# Shaping a Minibinder Against the Chaperone FliS

A lone tryptophan sits among the leucines, methionines and charged side chains of a largely helical site on FliS, a flagellar secretion chaperone from Myxococcia. This site is the target of a 94-residue minibinder. Every complex described here is a computed model, and every binding outcome is a prediction drawn from such models, with nothing measured.

Target sequence: MHNPYQSSRVLTADRGQLLLMLYDGALRFNGQAVDEIGRGQYLKALPYMRRVMAIVQELSAMLDHSRAPEICANLERLYQFVLDRIVAAQTDRSAKPLADVTRILGDLRQTWQEALEKANDKKPMERTG

Starting binder: DSDDDDDESESREEAQRLLQKILKKMLKAAESGDADPPFDSRAFMRQVIANFSGDELLEILIEIFFGLPPDDDDDDEDEDEERLKRRIRRLLRR

A model of the two together, with the target as the first chain:
């Protein structure tokens, strides 16, 4: 016998984990770009920066503005700022703008992770009927 | 009138406002360029999570990134999920 409530929560948690994987990947590639620039290997950093941009563009494209338009607008502005900082790092050949990428994506990931962990911490429902 | 059964709707609206507030603070910090801001984003996020059910925040997140929860068309959901996993794999590969 299959519990529909259990299936829905499993799918929701799985999707939450997929979202975290995207953030983790972007943060990892951004860190690798920072490392390569710090070692004087700017040309090796370029592919990592392009991968961060691709992930952020995917996150932006995933947004369904019809569901929560103001949240999606704010997220899109954050993602655009991240993209602008990556372009600045390419223009300046500098890791300094990439610190903003780490901070913003890291803060978003932490927010999502804590929401996911809180949802997994089963709290009593108020449906006492 | 028992139309005041808006507790769940009010709770979700509060979650939306709280998430909007977090995002606006992140935007303000980002655009100010202050590398050492007085706003403690981790303490603020911890306060947000403690004062609110994670279910509402997660539901909003899932809806805006993945759409509505699946219904009786589980086969379509499996195909969409597999396509999404392939796209994520491609983005994260190498």
């Amino acid at each position: 016998m299959h519990n529909p409530y259990q299936s829905s929560r499993v799918l929701t948690a799985d999707r939450g984990q997929l979202l975290l994987m995207l953030y983790d990947g972007a943060l990892r590639f951004n860190g690798q770009a920072v490392d390569e620039i710090g070692r004087g290997q700017y040309l090796k950093a370029l592919p990592y920066m392009r991968r961060v941009m691709a992930i952020v563009q995917e996150l932006s494209a995933m947004l369904d503005h019809s569901r929560a338009p103001e949240i999606c607008a704010n997220l899109e502005r954050l993602y655009q700022f991240v993209l602008d900082r990556i372009v600045a790092a390419q223009t300046d050949r500098s890791a300094k703008p990439l610190a903003d990428v780490t901070r913003i994506l890291g803060d978003l990931r932490q927010t999502w992770q804590e929401a996911l962990e809180k949802a997994n911490d089963k709290k009593p429902m108020e449906r006492t009927g | 009138d028992s139309d005041d059964d808006d507790d769940e709707s009010e709770s979700r609206e509060e979650a939306q406002r709280l998430l909007q507030k977090i995002l606006k603070k992140m935007l303000k910090a980002a655009e100010s360029g202050d590398a050492d801001p007085p706003f403690d984003s981790r303490a603020f996020m911890r306060q947000v999570i403690a004062n609110f059910s994670g279910d509402e925040l997660l539901e909003i997140l899932i809806e805006i990134f993945f759409g509505l929860p699946p219904d009786d068309d589980d086969d379509d959901e499996d195909e969409d999920e597999e396509r999404l996993k392939r796209r994520i794999r491609r983005l994260l590969r190498r």

The binder has four helices. Helix 1 runs along target I71, L75 and L78, and helix 2 lies against target D107 through K118. Helix 3 meets the tryptophan, W112, along with target L19 and M62, while helix 4 covers target L18, L22 and E58. Each variant carries one or more binder substitutions and is compared with the parent, the best design up to that point.

## Helix 3 and the hydrophobic pocket

F65L, in helix 3, gives a far poorer predicted binder than the starting design. Binder F65 occupies a pocket lined by target L19, L59, M62, L63 and L75, of which leucine reaches only L19 and L63. The side chain is still hydrophobic, so the likely problem is that it fills less of the pocket than a broad aromatic ring does.

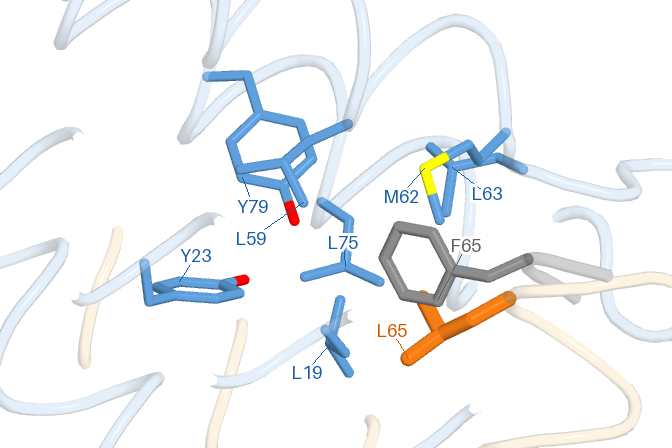
Binder F65L among target L19, L59, M62, L63 and L75, with the old side chain in gray, the new one in orange and target residues in blue. The close-ups each come from a single predicted structure, whose polar contacts are dashed; the text goes by what most predictions agree on, which may be fewer bonds.

The combination of R46L, F65Y and L92N underperforms in silico. Binder Y65 keeps the ring's contacts and adds hydrogen bonds to target Y23 and Y79. In helix 2, L46 leans on target E114, which the arginine only grazed. In helix 4, N92 trades nonpolar contact with target M21 and G25 for a hydrogen bond to the M21 backbone. The new bonds may not repay the cost of taking polar groups out of water, but no single substitution can be blamed.

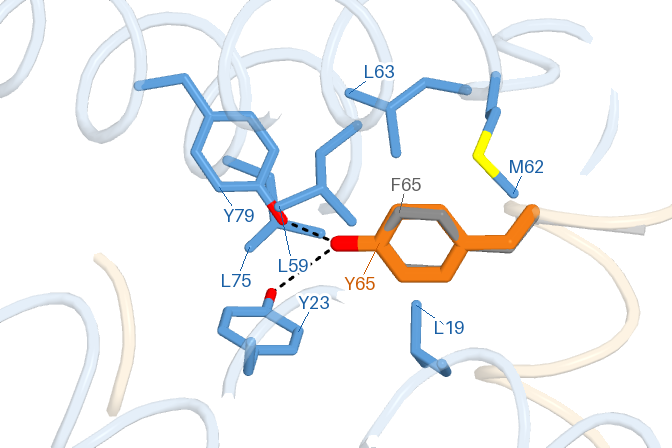
Binder F65Y with target Y23, Y79 and the surrounding L19, L59, M62, L63 and L75.

## Helix 1 along the target surface

Q16F, in helix 1, is predicted to destabilize the complex. Binder Q16 rests against target I71, and phenylalanine keeps that contact while extending to target A68. The contacts do not explain the decline, which shows that added hydrophobic contact need not improve a prediction.

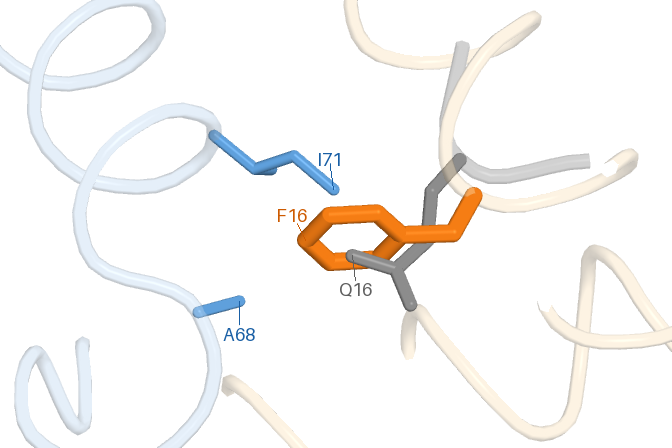
Binder Q16F beside target A68 and I71.

For Q20N, M26I and G67K together, the predicted effect is negative. Binder N20 retains a hydrogen bond to target E70 and adds one to N74. Farther along helix 1, I26 stays on target L78 but exchanges D107 and L108 for I104, while the loop residue K67 only skims target R15 and D64. Helix 3 also loses contacts with target R15, L116 and A119. Replacing a flexible methionine with a branched side chain may disturb the fit, though its effect is not isolated.

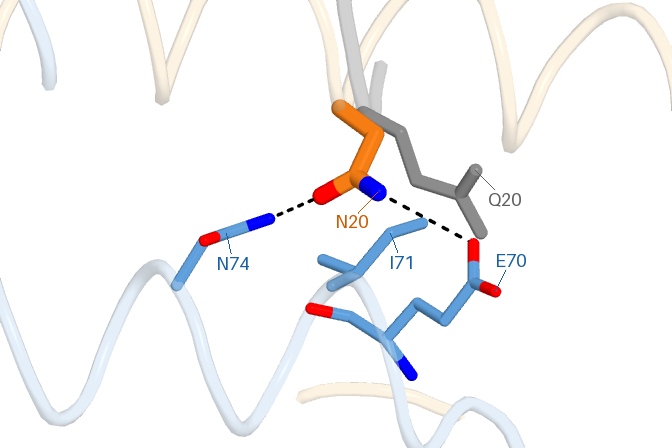
Binder Q20N with target E70, I71 and N74.

A variant carrying L27I, L61I and I62E performs about as well as the parent in silico. In helix 1, I27 adds target N74 to its neighbors. In helix 3, I61 keeps target W112 and gains L116, whereas E62 keeps target T12 but loses R15, forming no salt bridge despite the opposite charge. These changes could be individually neutral or could cancel, and the starting design remains the parent.

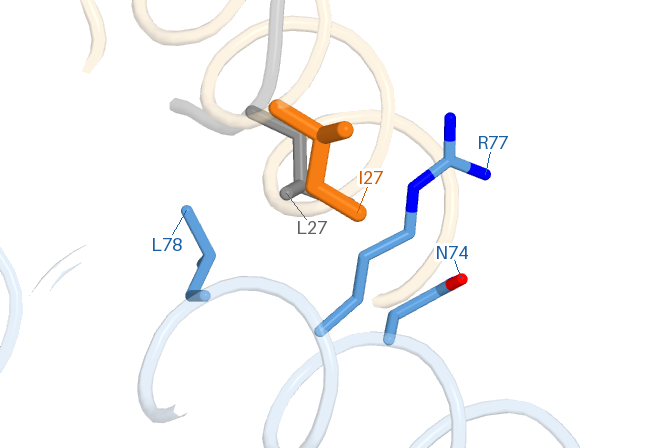
Binder L27I, as part of the triple substitution, with target N74, R77 and L78.

L27I on its own outperforms the parent in silico. Isoleucine preserves the contacts with target R77 and L78 and again reaches N74, although binder L23 loses touch with target L78. Moving the side chain's branch nearer the backbone probably suits the shape of this target helix. The comparison also suggests that L61I and I62E, taken together, offset this benefit in the previous variant. L27I is carried forward in the new parent.

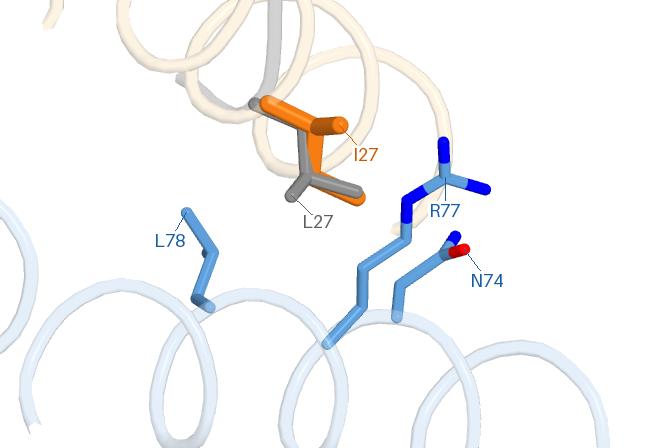
Binder L27I alone, with target N74, R77 and L78.

## The end of helix 3 and the adjoining loop

D72P, in the loop after helix 3, is predicted to be tolerated, with no clear gain, and is not kept. Binder D72 lies against target P4, which the proline scarcely reaches, and binder P70 picks up a contact with target R15. Neither the negative charge nor the close approach to target P4 seems essential here.

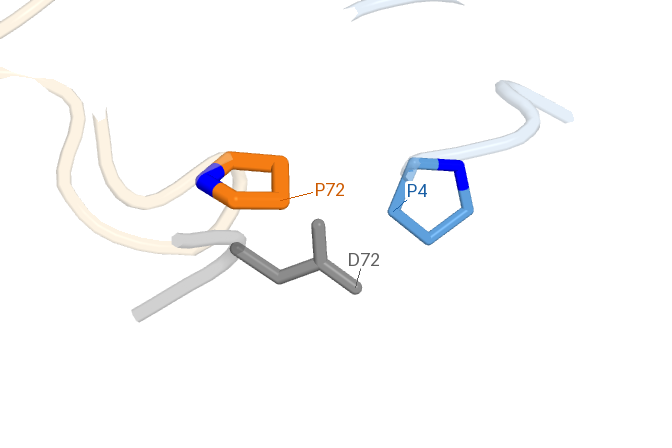
Binder D72P near target P4.

F66M is predicted to be severely damaging. At the end of helix 3, binder F66 contacts target R15, L19 and M62, but methionine retains only R15. The neighboring binder F65 also loses target L59 and M62, though it gains W112. The adjacent rings appear to work as a unit, so a slimmer, more flexible side chain at one position may unsettle both.

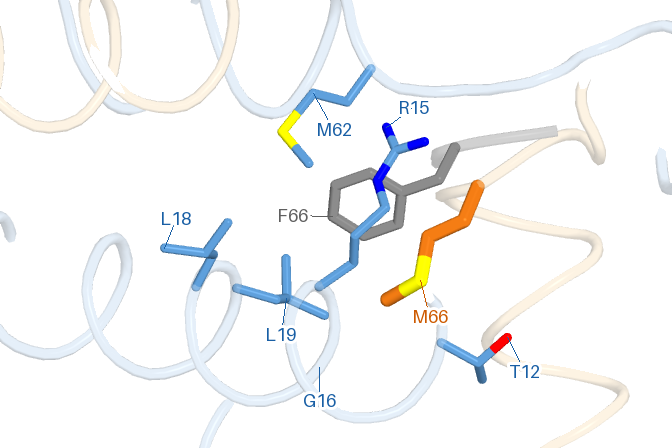
Binder F66M with target residues including R15, L18, L19 and M62.

With F65D, the predicted effect is strongly negative. The model yields no reliable placement of the binder, so new contacts cannot be described. Aspartate removes the ring and presents a charge to the leucines and methionine of the target pocket, which would probably offer little compensation for the loss of surrounding water.

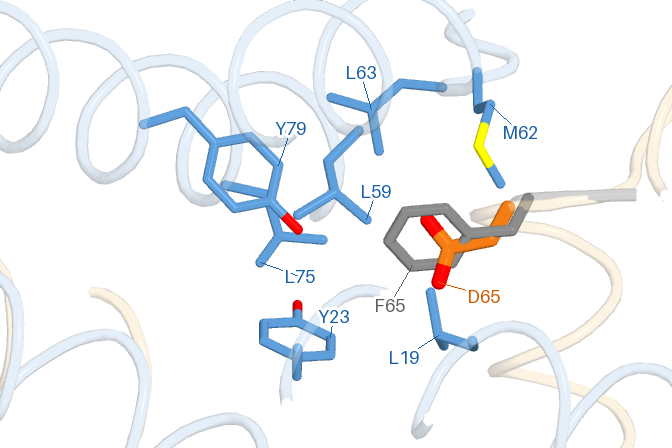
Binder F65D shown with target L19, Y23, L59, M62, L63, L75 and Y79.

Combining K24L, E63W and D72L produces a much poorer predicted binder. In the parent, K24 of helix 1 brushes target N74, E63 of helix 3 forms a salt bridge with target R67, and D72 meets target P4. All three charged side chains become hydrophobic, and tryptophan cannot preserve the salt bridge. How this variant sits on the target is uncertain, however, and the cause of the decline is unresolved.

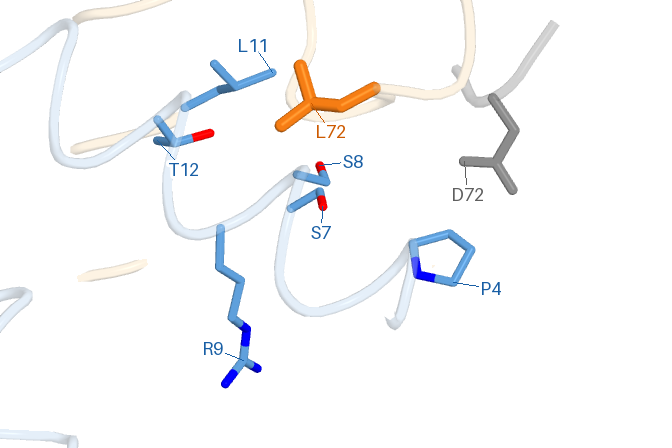
Binder D72L, with the variant laid onto the parent's pose, near target P4, S7, S8, R9, L11 and T12.

## Across helices 1, 2 and 3

The set Q20N, S41L and L61I is predicted to be advantageous. Binder N20, shorter than the original glutamine, gives up a hydrogen bond to target E70 and bonds instead to target N74 and the I71 backbone. In helix 2, L41 lies against target D107 as the serine did, and in helix 3, I61 stays on target W112. Elsewhere, binder K24 forms a salt bridge with target E70, and binder S53 gains a backbone hydrogen bond with target K122.

A better polar fit along helix 1 is plausible, but Q20N and L61I have each appeared in a combination that brought no gain, and S41L is not tested alone. The credit belongs to the set, and all three join L27I in the new parent.

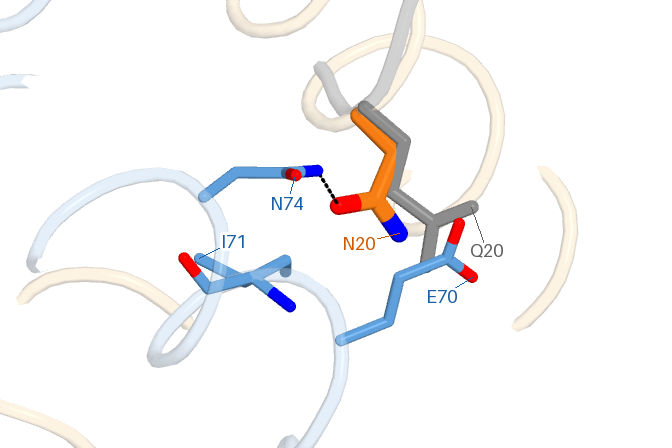
Binder Q20N, in the variant that also carries S41L and L61I, beside target E70, I71 and N74.

P38D leaves predicted binding essentially unchanged and is not retained. The position lies in the loop between helices 1 and 2, where neither proline nor aspartate makes lasting contact with the target. The bond between binder S53 and target K122 disappears without evident cost, suggesting that it contributes little.

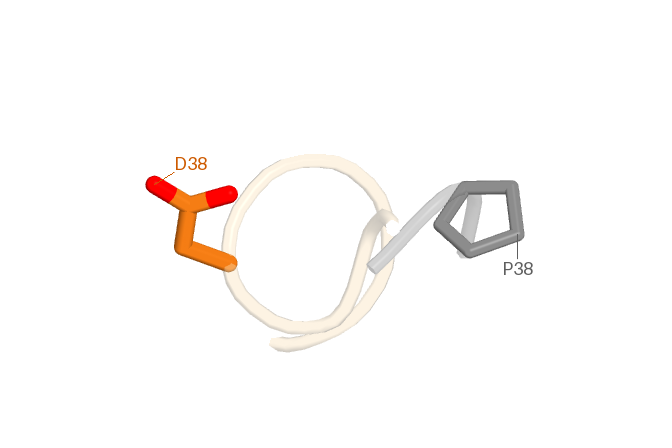
Binder P38D, with the parent laid onto the new pose and no target residue near enough to be drawn.

The F66W variant underperforms the parent in silico. Tryptophan touches the same target residues as phenylalanine does in this parent: R15, L18, L19 and M62. Several distant contacts shift, and the salt bridge between binder R46 and target E114 is lost. The local contacts offer no clear explanation, but together with F66M the result suggests a preference for the size and shape of phenylalanine.

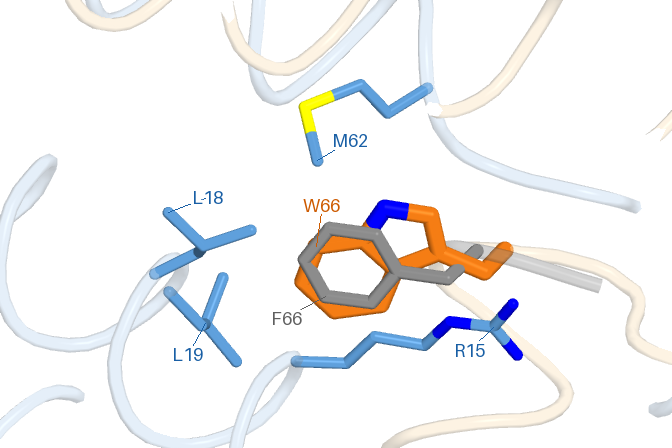
Binder F66W with target R15, L18, L19 and M62.

## Helix 4 and the body of helix 3

D78E, in helix 4, is neutral in silico, so the parent stands. Neither side chain engages the target steadily. Adding a methylene group while keeping the charge would be expected to matter little at such a position.

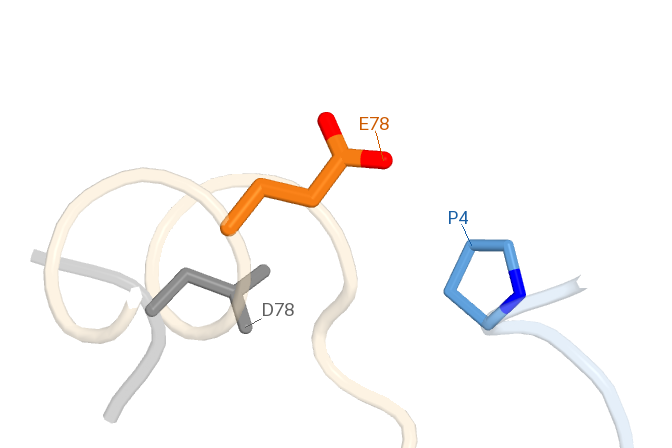
Binder D78E with target P4.

L57I is predicted to be tolerated, without an advantage that would carry it forward. Both isomers sit at the fringe of the interface, where helix 3 just grazes target A115. The same exchange helps at binder position 27, probably because that side chain lies close enough to the target for its shape to count.

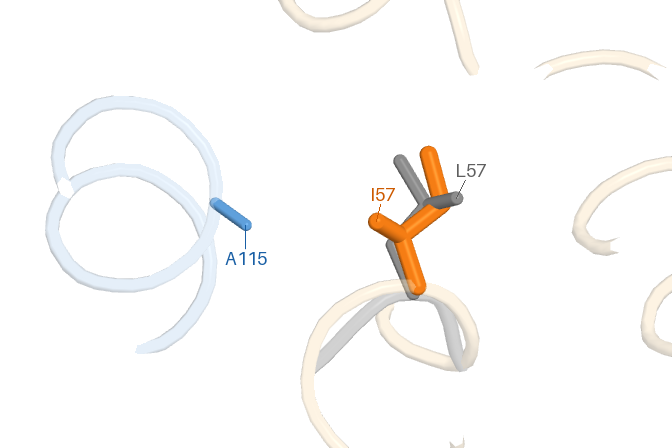
Binder L57I near target A115.

I62Y makes a poorer predicted binder. Binder I62, in helix 3, fits against target T12 and R15, whereas tyrosine keeps only R15. Farther away, binder A30 loses target I104. The glutamate tried earlier at position 62 retained target T12 within a neutral combination, so the trouble may lie in the ring's bulk and the loss of that contact.

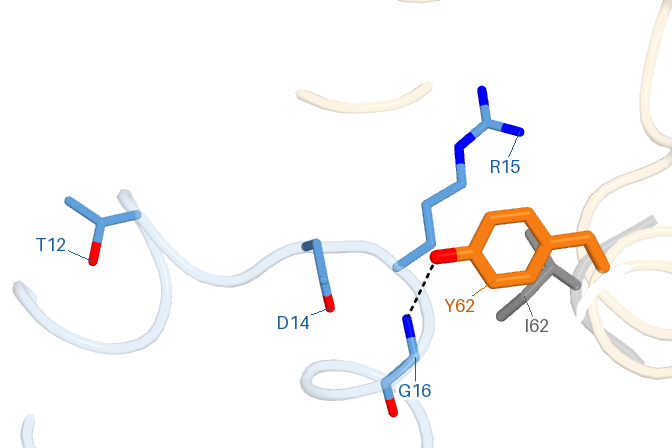
Binder I62Y with target T12, D14, R15 and G16.

Together, G54V, I61F and R87N are predicted to destabilize the complex greatly. Binder V54, in the loop before helix 3, makes fuller contact with target K118 and reaches A119, and F61 remains against target W112. In helix 4, N87 loses the salt bridge and close contact that arginine made with target E58. The lost charge pair, crowding by the larger ring and reduced loop flexibility without glycine are all possible causes, and this variant cannot separate them.

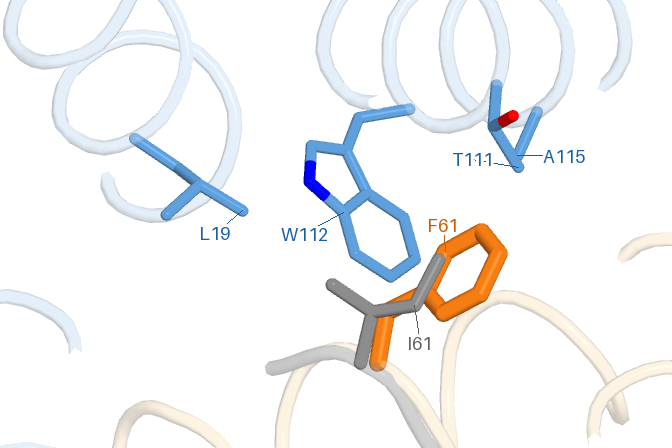
Binder I61F among target L19, T111, W112 and A115.

## The rim of the interface

For F52W, in the loop after helix 2, the predicted effect is negligible, and the parent is kept. Binder F52 makes only glancing contact with target K118. W52 forms a backbone hydrogen bond with that residue as binder S53 loses its bond with target K122. The larger ring finds no new target surface to cover, which may explain why so little changes.

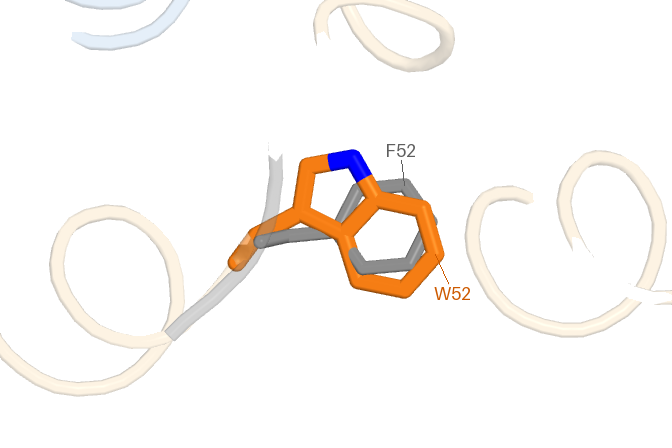
Binder F52W, with no target residue close enough to be shown.

K24H, in helix 1, matches the parent in silico and is not adopted. Binder K24 pairs with target E70, while histidine has no persistent target partner. Salt bridges open to water often contribute little net stability, and this one appears dispensable.

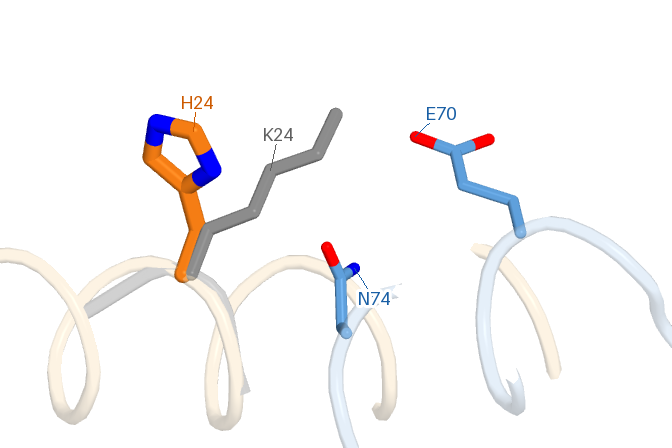
Binder K24H with target E70 and N74.

## The interface as a whole

The best design overall carries Q20N, L27I, S41L and L61I. It is a far better predicted binder than the starting design, and its interface is modeled with confidence.

Final binder: DSDDDDDESESREEAQRLLNKILKKMIKAAESGDADPPFDLRAFMRQVIANFSGDELLEIIIEIFFGLPPDDDDDDEDEDEERLKRRIRRLLRR

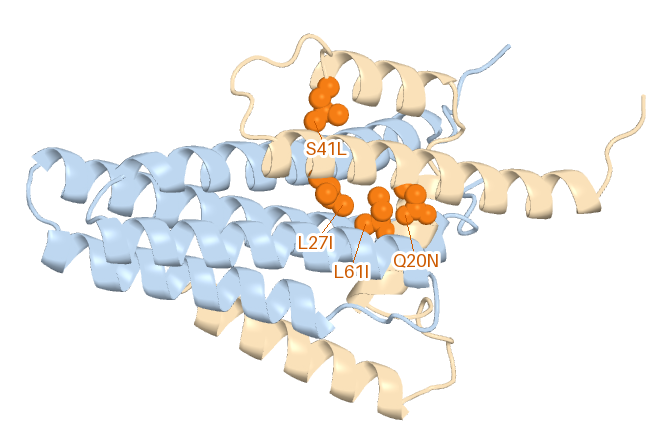
The whole final complex, with the target in pale blue, the binder in pale orange and the side chains that differ from the start as orange spheres.

The predictions favor, above all, phenylalanines at binder positions 65 and 66. In the final model, F65 is enclosed by target L19, L59, M62, L63, L75, Y79 and W112, and F66 covers target R15, L18, L19 and M62. Beside these rings, the favored design has compact aliphatic side chains, with I61 against target W112 and I62 against target T12 and R15.

Along helix 1, the predictions favor isoleucine at position 27, facing target N74, R77 and L78. This is the only gain traced to a single substitution. The hydrogen-bonding N20 is favored as part of a set with L41 and I61. In helix 4, the best design keeps R87 paired with target E58 and L92 against target M21 and L22, although the evidence for both comes only from combined substitutions.

Peripheral binder positions 24, 38, 52, 57, 72 and 78 each accept a substitution with little predicted effect. The changes to avoid, according to the models, are a smaller or charged side chain at position 65, a slimmer or bulkier one at 66, and an aromatic ring at 16 or 62. On this target, a close match of shape appears to count for more than simply adding bulk or hydrogen bonds.